# A minibinder against a DUF4476 domain-containing protein

The binder covers a surface where beta strands lie alongside a helix and its adjoining loops, mixing aromatic and aliphatic side chains with polar and charged ones. This surface belongs to a DUF4476 domain-containing protein from Cytophagales, and the binder is a three-helix miniprotein of 64 residues. Every structure and binding outcome described here comes from prediction, with no experimental measurement.

Target sequence: MKTLVSILLFNSFNFLSLFGGHKITVEEATLILGESCYQTETESTNKSFGHQFKSTFTASSSSENQAKMVALYYMFESYKDETTAKKTFATFRDLNNVSNGFELLTNIGDEAFFQTDYSNFCILIARKNNELIRLKVNKLTPKTSTSELKKVAEKLLARI

Starting binder sequence: MSKLLEKILKIFDKYIDFISPELKKAFEKMWNKDPKKLKKNFKELYEIYFDTNSEEYDELFGDE

A model of the two together, with the target as the first chain:
Amino acid sequence: MKTLVSILLFNSFNFLSLFGGHKITVEEATLILGESCYQTETESTNKSFGHQFKSTFTASSSSENQAKMVALYYMFESYKDETTAKKTFATFRDLNNVSNGFELLTNIGDEAFFQTDYSNFCILIARKNNELIRLKVNKLTPKTSTSELKKVAEKLLARI
Amino acid sequence: MSKLLEKILKIFDKYIDFISPELKKAFEKMWNKDPKKLKKNFKELYEIYFDTNSEEYDELFGDE
Repeated sequence: MKTLVSILLFNSFNFLSLFGGHKITVEEATLILGESCYQTETESTNKSFGHQFKSTFTASSSSENQAKMVALYYMFESYKDETTAKKTFATFRDLNNVSNGFELLTNIGDEAFFQTDYSNFCILIARKNNELIRLKVNKLTPKTSTSELKKVAEKLLARI
Repeated sequence: MSKLLEKILKIFDKYIDFISPELKKAFEKMWNKDPKKLKKNFKELYEIYFDTNSEEYDELFGDE
């Protein structure tokens, strides 16, 4: 006779962590940066608002003696509810909707935008339900693919 | 005014790590023209991420 505990307490983030759906892979980062890269930072943290996951991917060619490295910065946040996620997205949208490079995106999560100065950086922010992702390329190069950035974001939001 | 924005950005740099130098330049231009909208947006972010029962919150946003 098995008297196993019949109550399994799962929160949405613990479940996602088991399958890694909320993570960006080195292969995906390579598509965006257009060159080989390696994961240089990763961190998961429980916060009062919910859960935060960060990872950074640094392009292998970043050994130039410059002040900036070429990297993809990724942040995932899971909030306590959808209202909080919507408010957070709206605030980031309003903070970024100040330049000519701002663009609302369709087919990426529930709502998304892209913003770039065309020469130095780009950022993509997207929300699905109570979850929000942010992707930033800190230095654009001739190899950077914003179309791959949008494709990776679309697939990521489909699997989380 | 510029001093207040610098304090706000420093808090969010530590926490969010998504404010590039280019975006900081844009925020500085916005703040110089009219700080009200940008200050409101940062106040809303602060309220999402931090405890508002604090001297820091009152110092940054208490003059509304």

Each round alters the working design, the best binder so far, and is judged against it.

## The first and third helices and the binder's loops

Round 1 introduces p.Tyr15Trp in the first helix, where the tyrosine rests against target Lys47 and Phe49. The change is strongly disfavored by the calculation, and the variant cannot be placed reliably. The larger indole may not fit, and it also lacks the tyrosine hydroxyl.

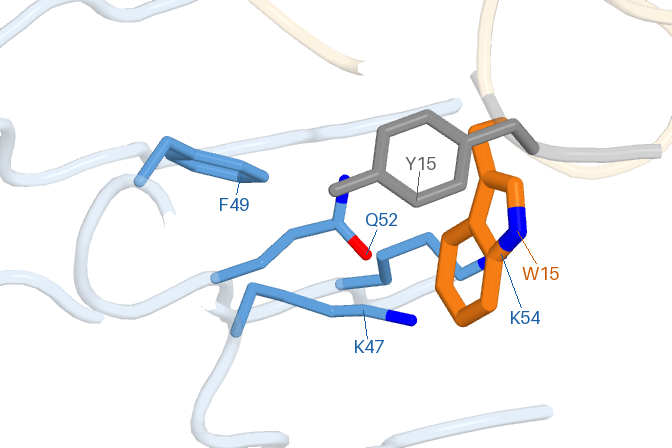
The p.Tyr15Trp variant is laid onto the earlier pose near target Lys47, Phe49, Gln52 and Lys54, with the old side chain gray, the new one orange and target residues blue. These views use one predicted model apiece and draw its polar contacts as dashes; a bond that most other predictions lack is treated as absent in the text.

Round 2 combines p.Ile19Thr, at a loop position without lasting target contact, and p.Ile48His, at a third-helix position lying against target Lys87 and Thr88. The pair is inferior by the score and yields no dependable pose. Both changes make an aliphatic position more polar, and either could be responsible.

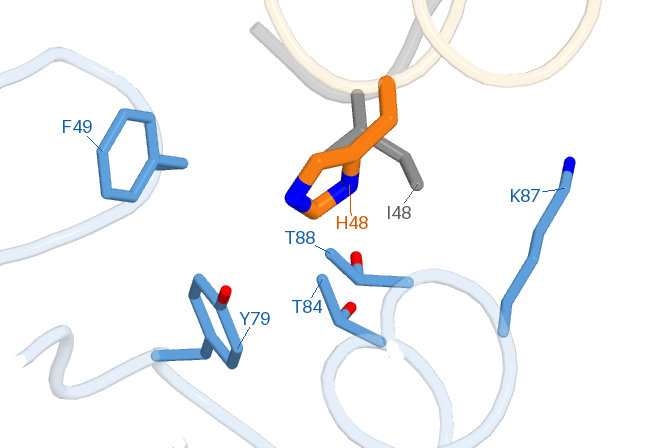
The p.Ile48His change is shown with target Phe49, Tyr79, Thr84, Lys87 and Thr88.

In round 3, p.Leu45Asp replaces a leucine that sits on Thr91 and Phe92 of the target helix. This is expected to hurt greatly, and the binding mode becomes uncertain. A short carboxylate would probably lose the nonpolar contact while paying heavily to shed its water.

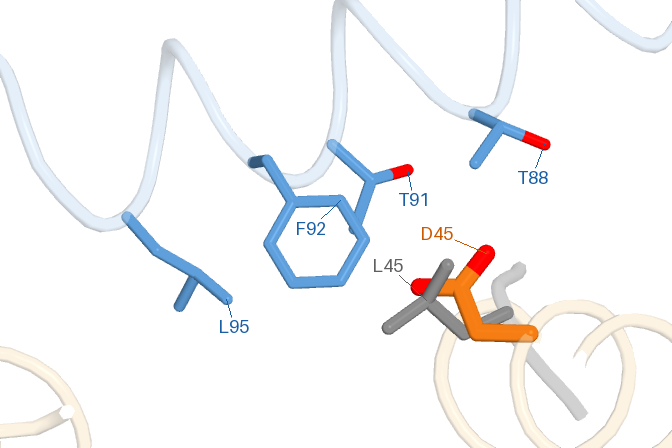
The p.Leu45Asp change is shown with target Thr88, Thr91, Phe92 and Leu95.

Round 4 makes p.Tyr49Ser. The binder's tyrosine contacts target Phe49, Glu77 and Thr88, and hydrogen-bonds to target Glu77, Tyr79 and Arg134. By the score the serine variant is far inferior, with no trustworthy placement. Serine retains a hydroxyl but presumably cannot carry it to those partners or fill the space left by the ring.

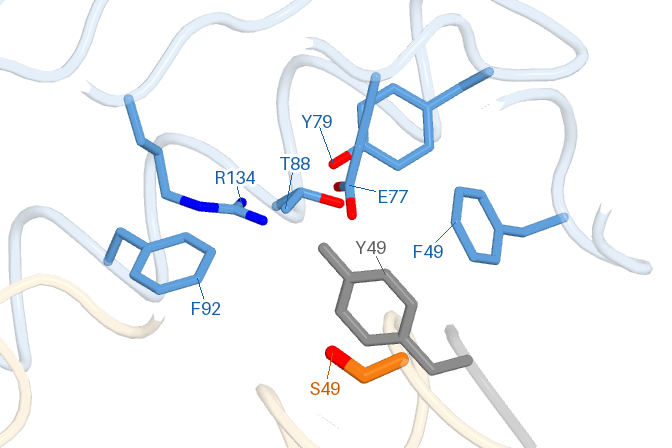
The p.Tyr49Ser variant is superimposed on the earlier pose beside target Phe49, Glu77, Tyr79, Thr88, Phe92 and Arg134.

Round 5 pairs p.Phe18Ile with p.Ser20Trp. The phenylalanine lies across target strand residues Tyr73 to Met75 and Arg134 to Lys136, while the serine only grazes target Phe121. The calculation strongly disfavors the pair and finds no convincing pose. Losing the broad ring and crowding the loop with tryptophan are both plausible causes.

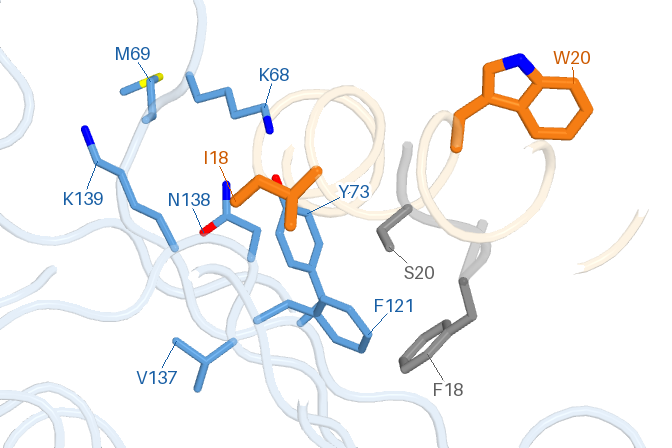
The variant with p.Phe18Ile and p.Ser20Trp is laid onto the earlier pose, with target Lys68, Met69, Tyr73, Phe121, Val137, Asn138 and Lys139 drawn.

Round 6 brings p.Ile19Glu, again at the loop position with no regular target partner, and p.Phe42Met, which replaces a ring resting on target Leu95. Together they are expected to hurt substantially, and the pose is unresolved. The added charge or the more flexible methionine could be at fault.

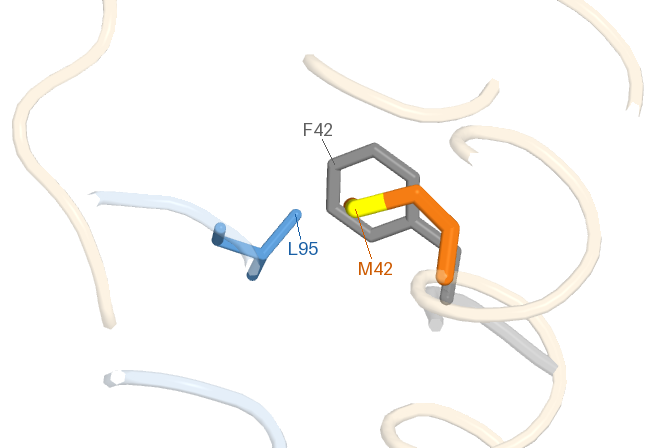
The p.Phe42Met change is shown beside target Leu95.

In round 7, p.Ser2Asp alters a residue near the binder's N terminus that makes no consistent contact with the target. The variant is inferior by the score and is not placed with confidence. The contacts offer no explanation.

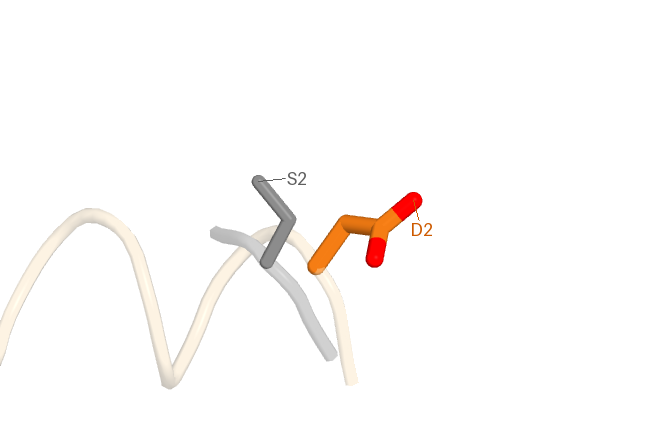
The p.Ser2Asp change is shown, with no target residue near enough to draw.

Round 8 applies p.Tyr15Ile and p.Tyr49Val, removing one ring from target Lys47 and Phe49 and the other from the network around target Glu77, Tyr79 and Arg134. The combination is heavily disfavored by the calculation, again without a reliable pose. Although the two effects cannot be separated, the result suggests that hydrophobicity alone does not replace tyrosine's reach and hydrogen bonding.

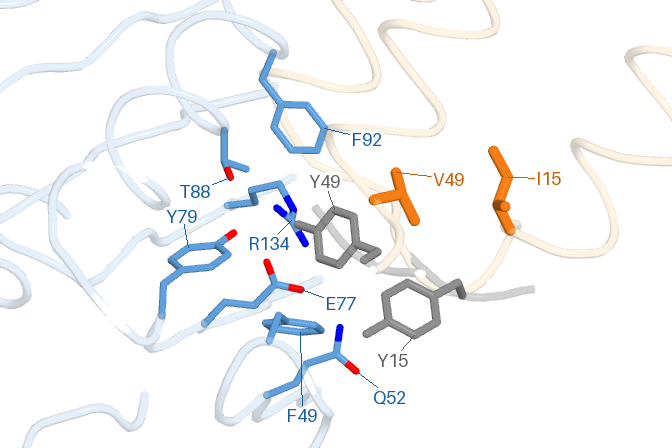
The variant with p.Tyr15Ile and p.Tyr49Val is overlaid on the earlier pose near target Phe49, Gln52, Glu77, Tyr79, Thr88, Phe92 and Arg134.

## The second helix and the preceding loop

Round 9 introduces p.Leu23Gln in the second helix, where leucine only brushes target Asn96. The variant is far superior by the score and becomes the working design. Glutamine lies against target Phe121 and hydrogen-bonds to target Lys136, which also gains a bond to the backbone of binder Phe18. Binder Met30 now reaches target Leu95, while binder Ile16 leaves target Phe92. An amide probably suits this partly polar edge better than leucine, whose side chain cannot form hydrogen bonds.

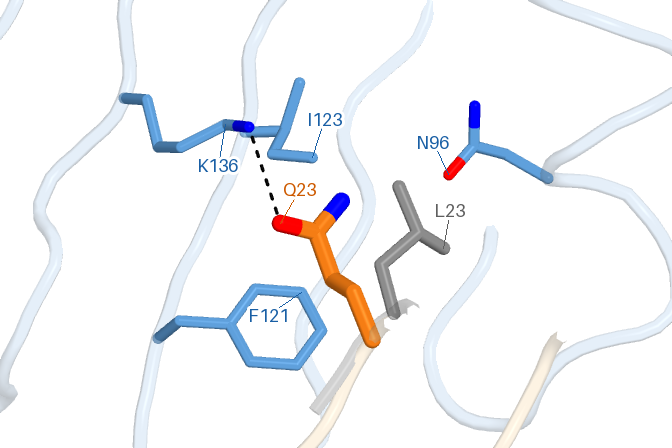
The p.Leu23Gln change is shown with target Asn96, Phe121, Ile123 and Lys136.

Round 10 tests p.Ile19Leu, at a position that now makes glancing contact with target Lys136. The change is expected to hurt. Leucine touches the lysine just as lightly, but binder Tyr49 loses its hydrogen bond to target Arg134. Different branching may subtly reposition the binder, though the local contacts do not show how.

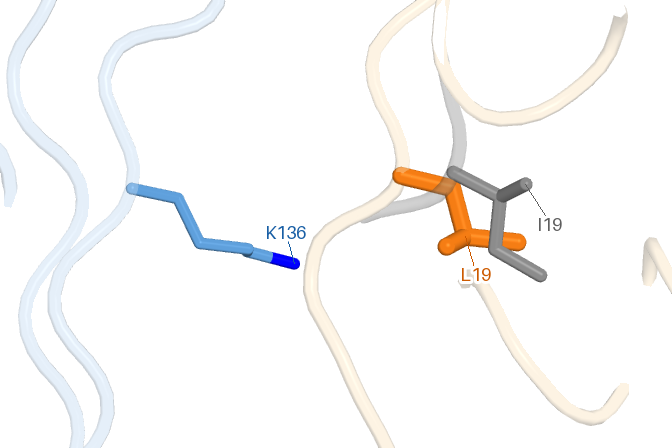
The p.Ile19Leu change is shown beside target Lys136.

Round 11 combines p.Gln23Arg with p.Glu44Ala. The glutamine engages target Phe121 and Lys136, while the third-helix glutamate lies against target Lys87 and hydrogen-bonds to target Thr91. The calculation strongly favors the pair, and both changes enter the working design. In a shifted pose, Arg23 hydrogen-bonds to the backbone of target Leu95 and rests on that leucine and Val98, while Ala44 only skims target Thr91.

Elsewhere, binder Tyr15 gains a hydrogen bond to target Gln52 and contact with target Met75, and binder Lys14 approaches the similarly charged target Lys54. Binder Glu22 leaves target Asn120 and Phe121, and binder Phe18 loses its backbone bond to target Lys136. Arginine's long aliphatic stem and hydrogen-donating tip seem suited to the end of the target helix, but this round alone cannot divide the credit.

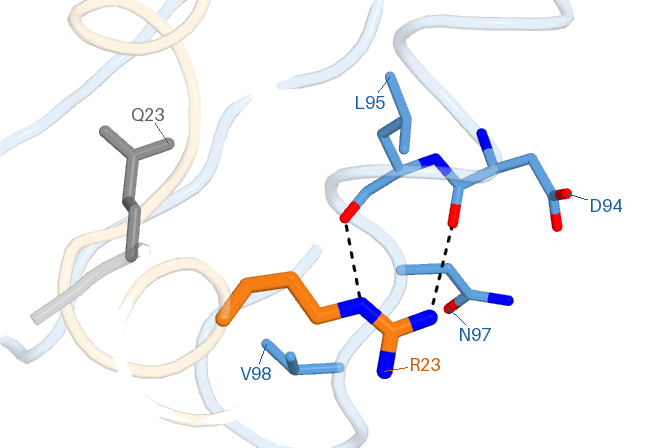
The p.Gln23Arg change is shown near target Asp94, Leu95, Asn97 and Val98, with the old binder laid onto the new pose.

In round 12, p.Glu22Ser replaces a glutamate that now has no stable target contact. By the score the variant is markedly inferior. Serine hydrogen-bonds to target Asp117 and touches target Asn120 and Phe121, but the binder moves and its Tyr15 loses target Gln52 and Met75. Glutamate may help indirectly, by stabilizing the start of its helix or by discouraging a pose close to the acidic target Asp117.

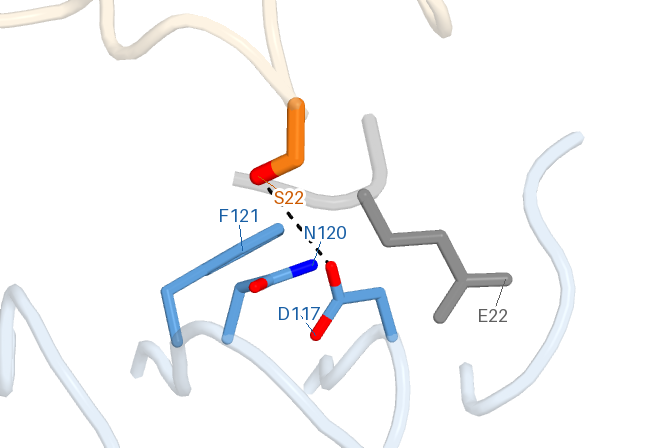
The p.Glu22Ser change is shown near target Asp117, Asn120 and Phe121, with the old binder superimposed on the new pose.

Round 13 joins p.Glu22Ser to p.Arg23Gln, replacing both the uncontacted glutamate and the arginine held against target Leu95 and Val98. The pair is expected to hurt considerably. The pose shifts, with Ser22 against target Asn120 and Gln23 back at target Phe121 and Lys136. Binder Asp17 gains a salt bridge to that lysine, but this apparently cannot offset the lost arginine contacts and the separation of binder Tyr15 from target Met75 and its hydrogen-bond partner Glu77.

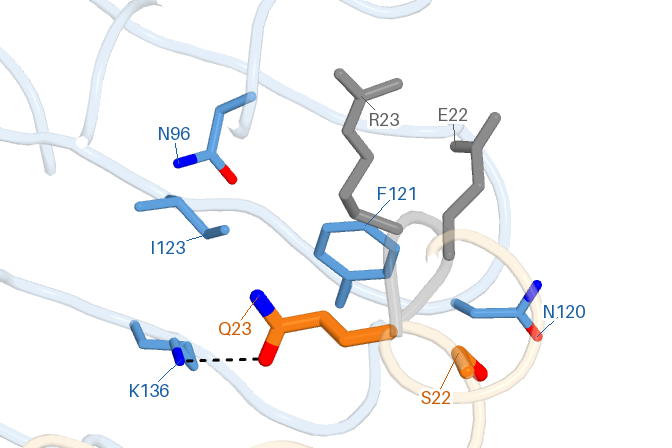
The p.Glu22Ser and p.Arg23Gln changes appear with target Asn96, Asn120, Phe121, Ile123 and Lys136, with the old binder laid onto the new pose.

Round 14 makes p.Arg23Gln alone, removing the side chain that engages target Leu95 and Val98 while retaining binder Ala44. The reversion is strongly disfavored by the calculation. Glutamine returns to target Phe121 and Lys136, and the displaced binder loses the packing of its Tyr15 against target Glu77 and Phe92. Arginine therefore appears necessary for the gain in round 11, probably because it anchors the new pose. Whether Ala44 adds anything remains unknown.

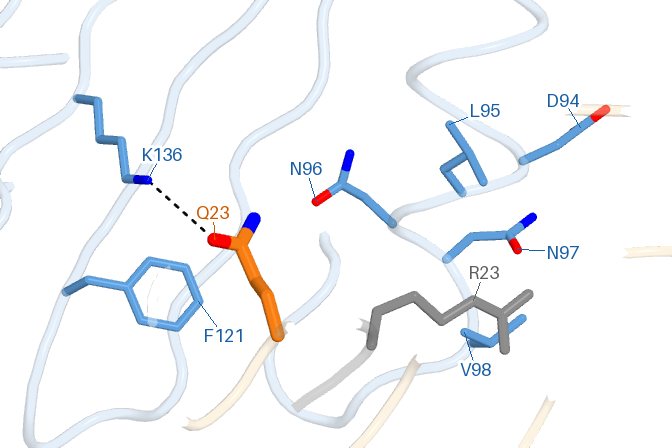
The p.Arg23Gln change is shown with target Asp94, Leu95, Asn96, Asn97, Val98, Phe121 and Lys136.

## The first helix against the target strands

Round 15 pairs p.Phe18Pro with p.Ala26Gly. The phenylalanine covers target Tyr73, Met75 and Arg134 to Lys136 and bonds through its backbone to target Asn96, whereas the alanine has no persistent target contact. The variant is far inferior by the score. In an altered pose, proline packs only against target Tyr73 and makes a backbone bond to target Lys136, while glycine remains out of contact. The lost aromatic surface is a likely cause, although either new residue could also destabilize a helix.

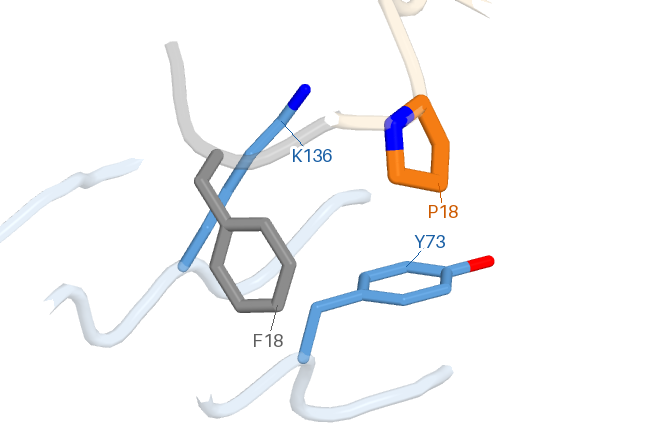
The p.Phe18Pro change is shown near target Tyr73 and Lys136, with the old binder overlaid on the new pose.

In round 16, p.Ile16Leu alters a residue that no longer contacts the target consistently. This is expected to hurt greatly. Leucine grazes target Arg134, and the binder shifts so that its Tyr15 loses packing against target Met75 and Glu77, while its Arg23 bonds to target Asn96 and Gln115. Isoleucine's shape may help position the neighboring tyrosine, though its own contacts do not account for so large an effect.

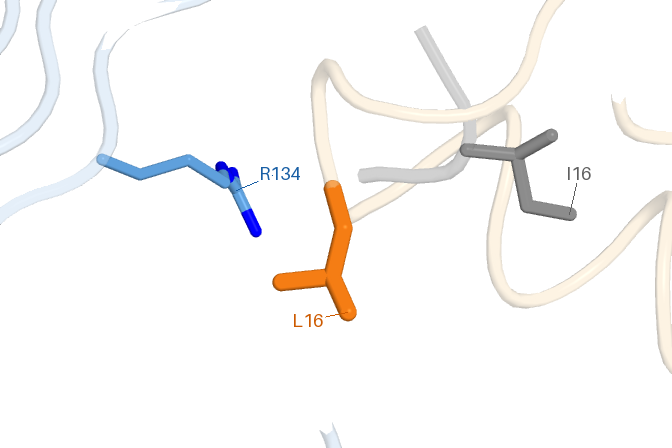
The p.Ile16Leu change is shown beside target Arg134, with the old binder laid onto the new pose.

## What this surface asks of a binder

The best design is that of round 11, which differs from the start by p.Leu23Arg and p.Glu44Ala. It is far superior to the starting binder by the score, and its interface is predicted with confidence.

Final binder sequence: MSKLLEKILKIFDKYIDFISPERKKAFEKMWNKDPKKLKKNFKALYEIYFDTNSEEYDELFGDE

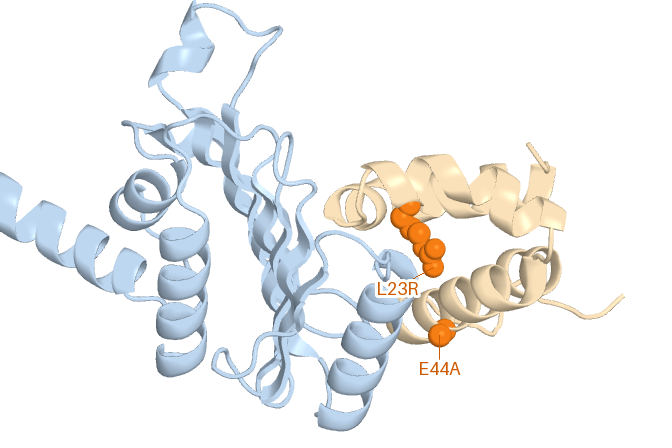
The whole final complex is shown with the target pale blue, the binder pale orange and the side chains that differ from the start as orange spheres.

The predictions favor aromatic side chains over the target's strands. Binder Tyr15 hydrogen-bonds to target Gln52 and Glu77, and binder Tyr49 to target Glu77, Tyr79 and Arg134, so both positions appear to need a ring tipped with a hydroxyl. Binder Phe18 supplies broad nonpolar cover, although it is only ever changed alongside another residue.

Along the target helix, the predictions favor hydrophobic contact, most clearly from binder Leu45 on target Thr91 and Phe92. Binder Ile19, Phe27, Phe42 and Ile48 extend that contact in the model. At binder position 23, glutamine is preferred to leucine, and arginine to glutamine with Ala44 present, apparently because arginine both packs on target Leu95 and Val98 and reaches the target backbone.

The calculation disfavors charge at binder position 45, a bulkier ring at 15, a short side chain at 49 and serine at 22. It also disfavors leucine for isoleucine at 16 or 19, so even conservative changes at lightly contacting positions need care. Above all, it argues against new peripheral contacts that come at the cost of moving binder Tyr15 off the target's strands.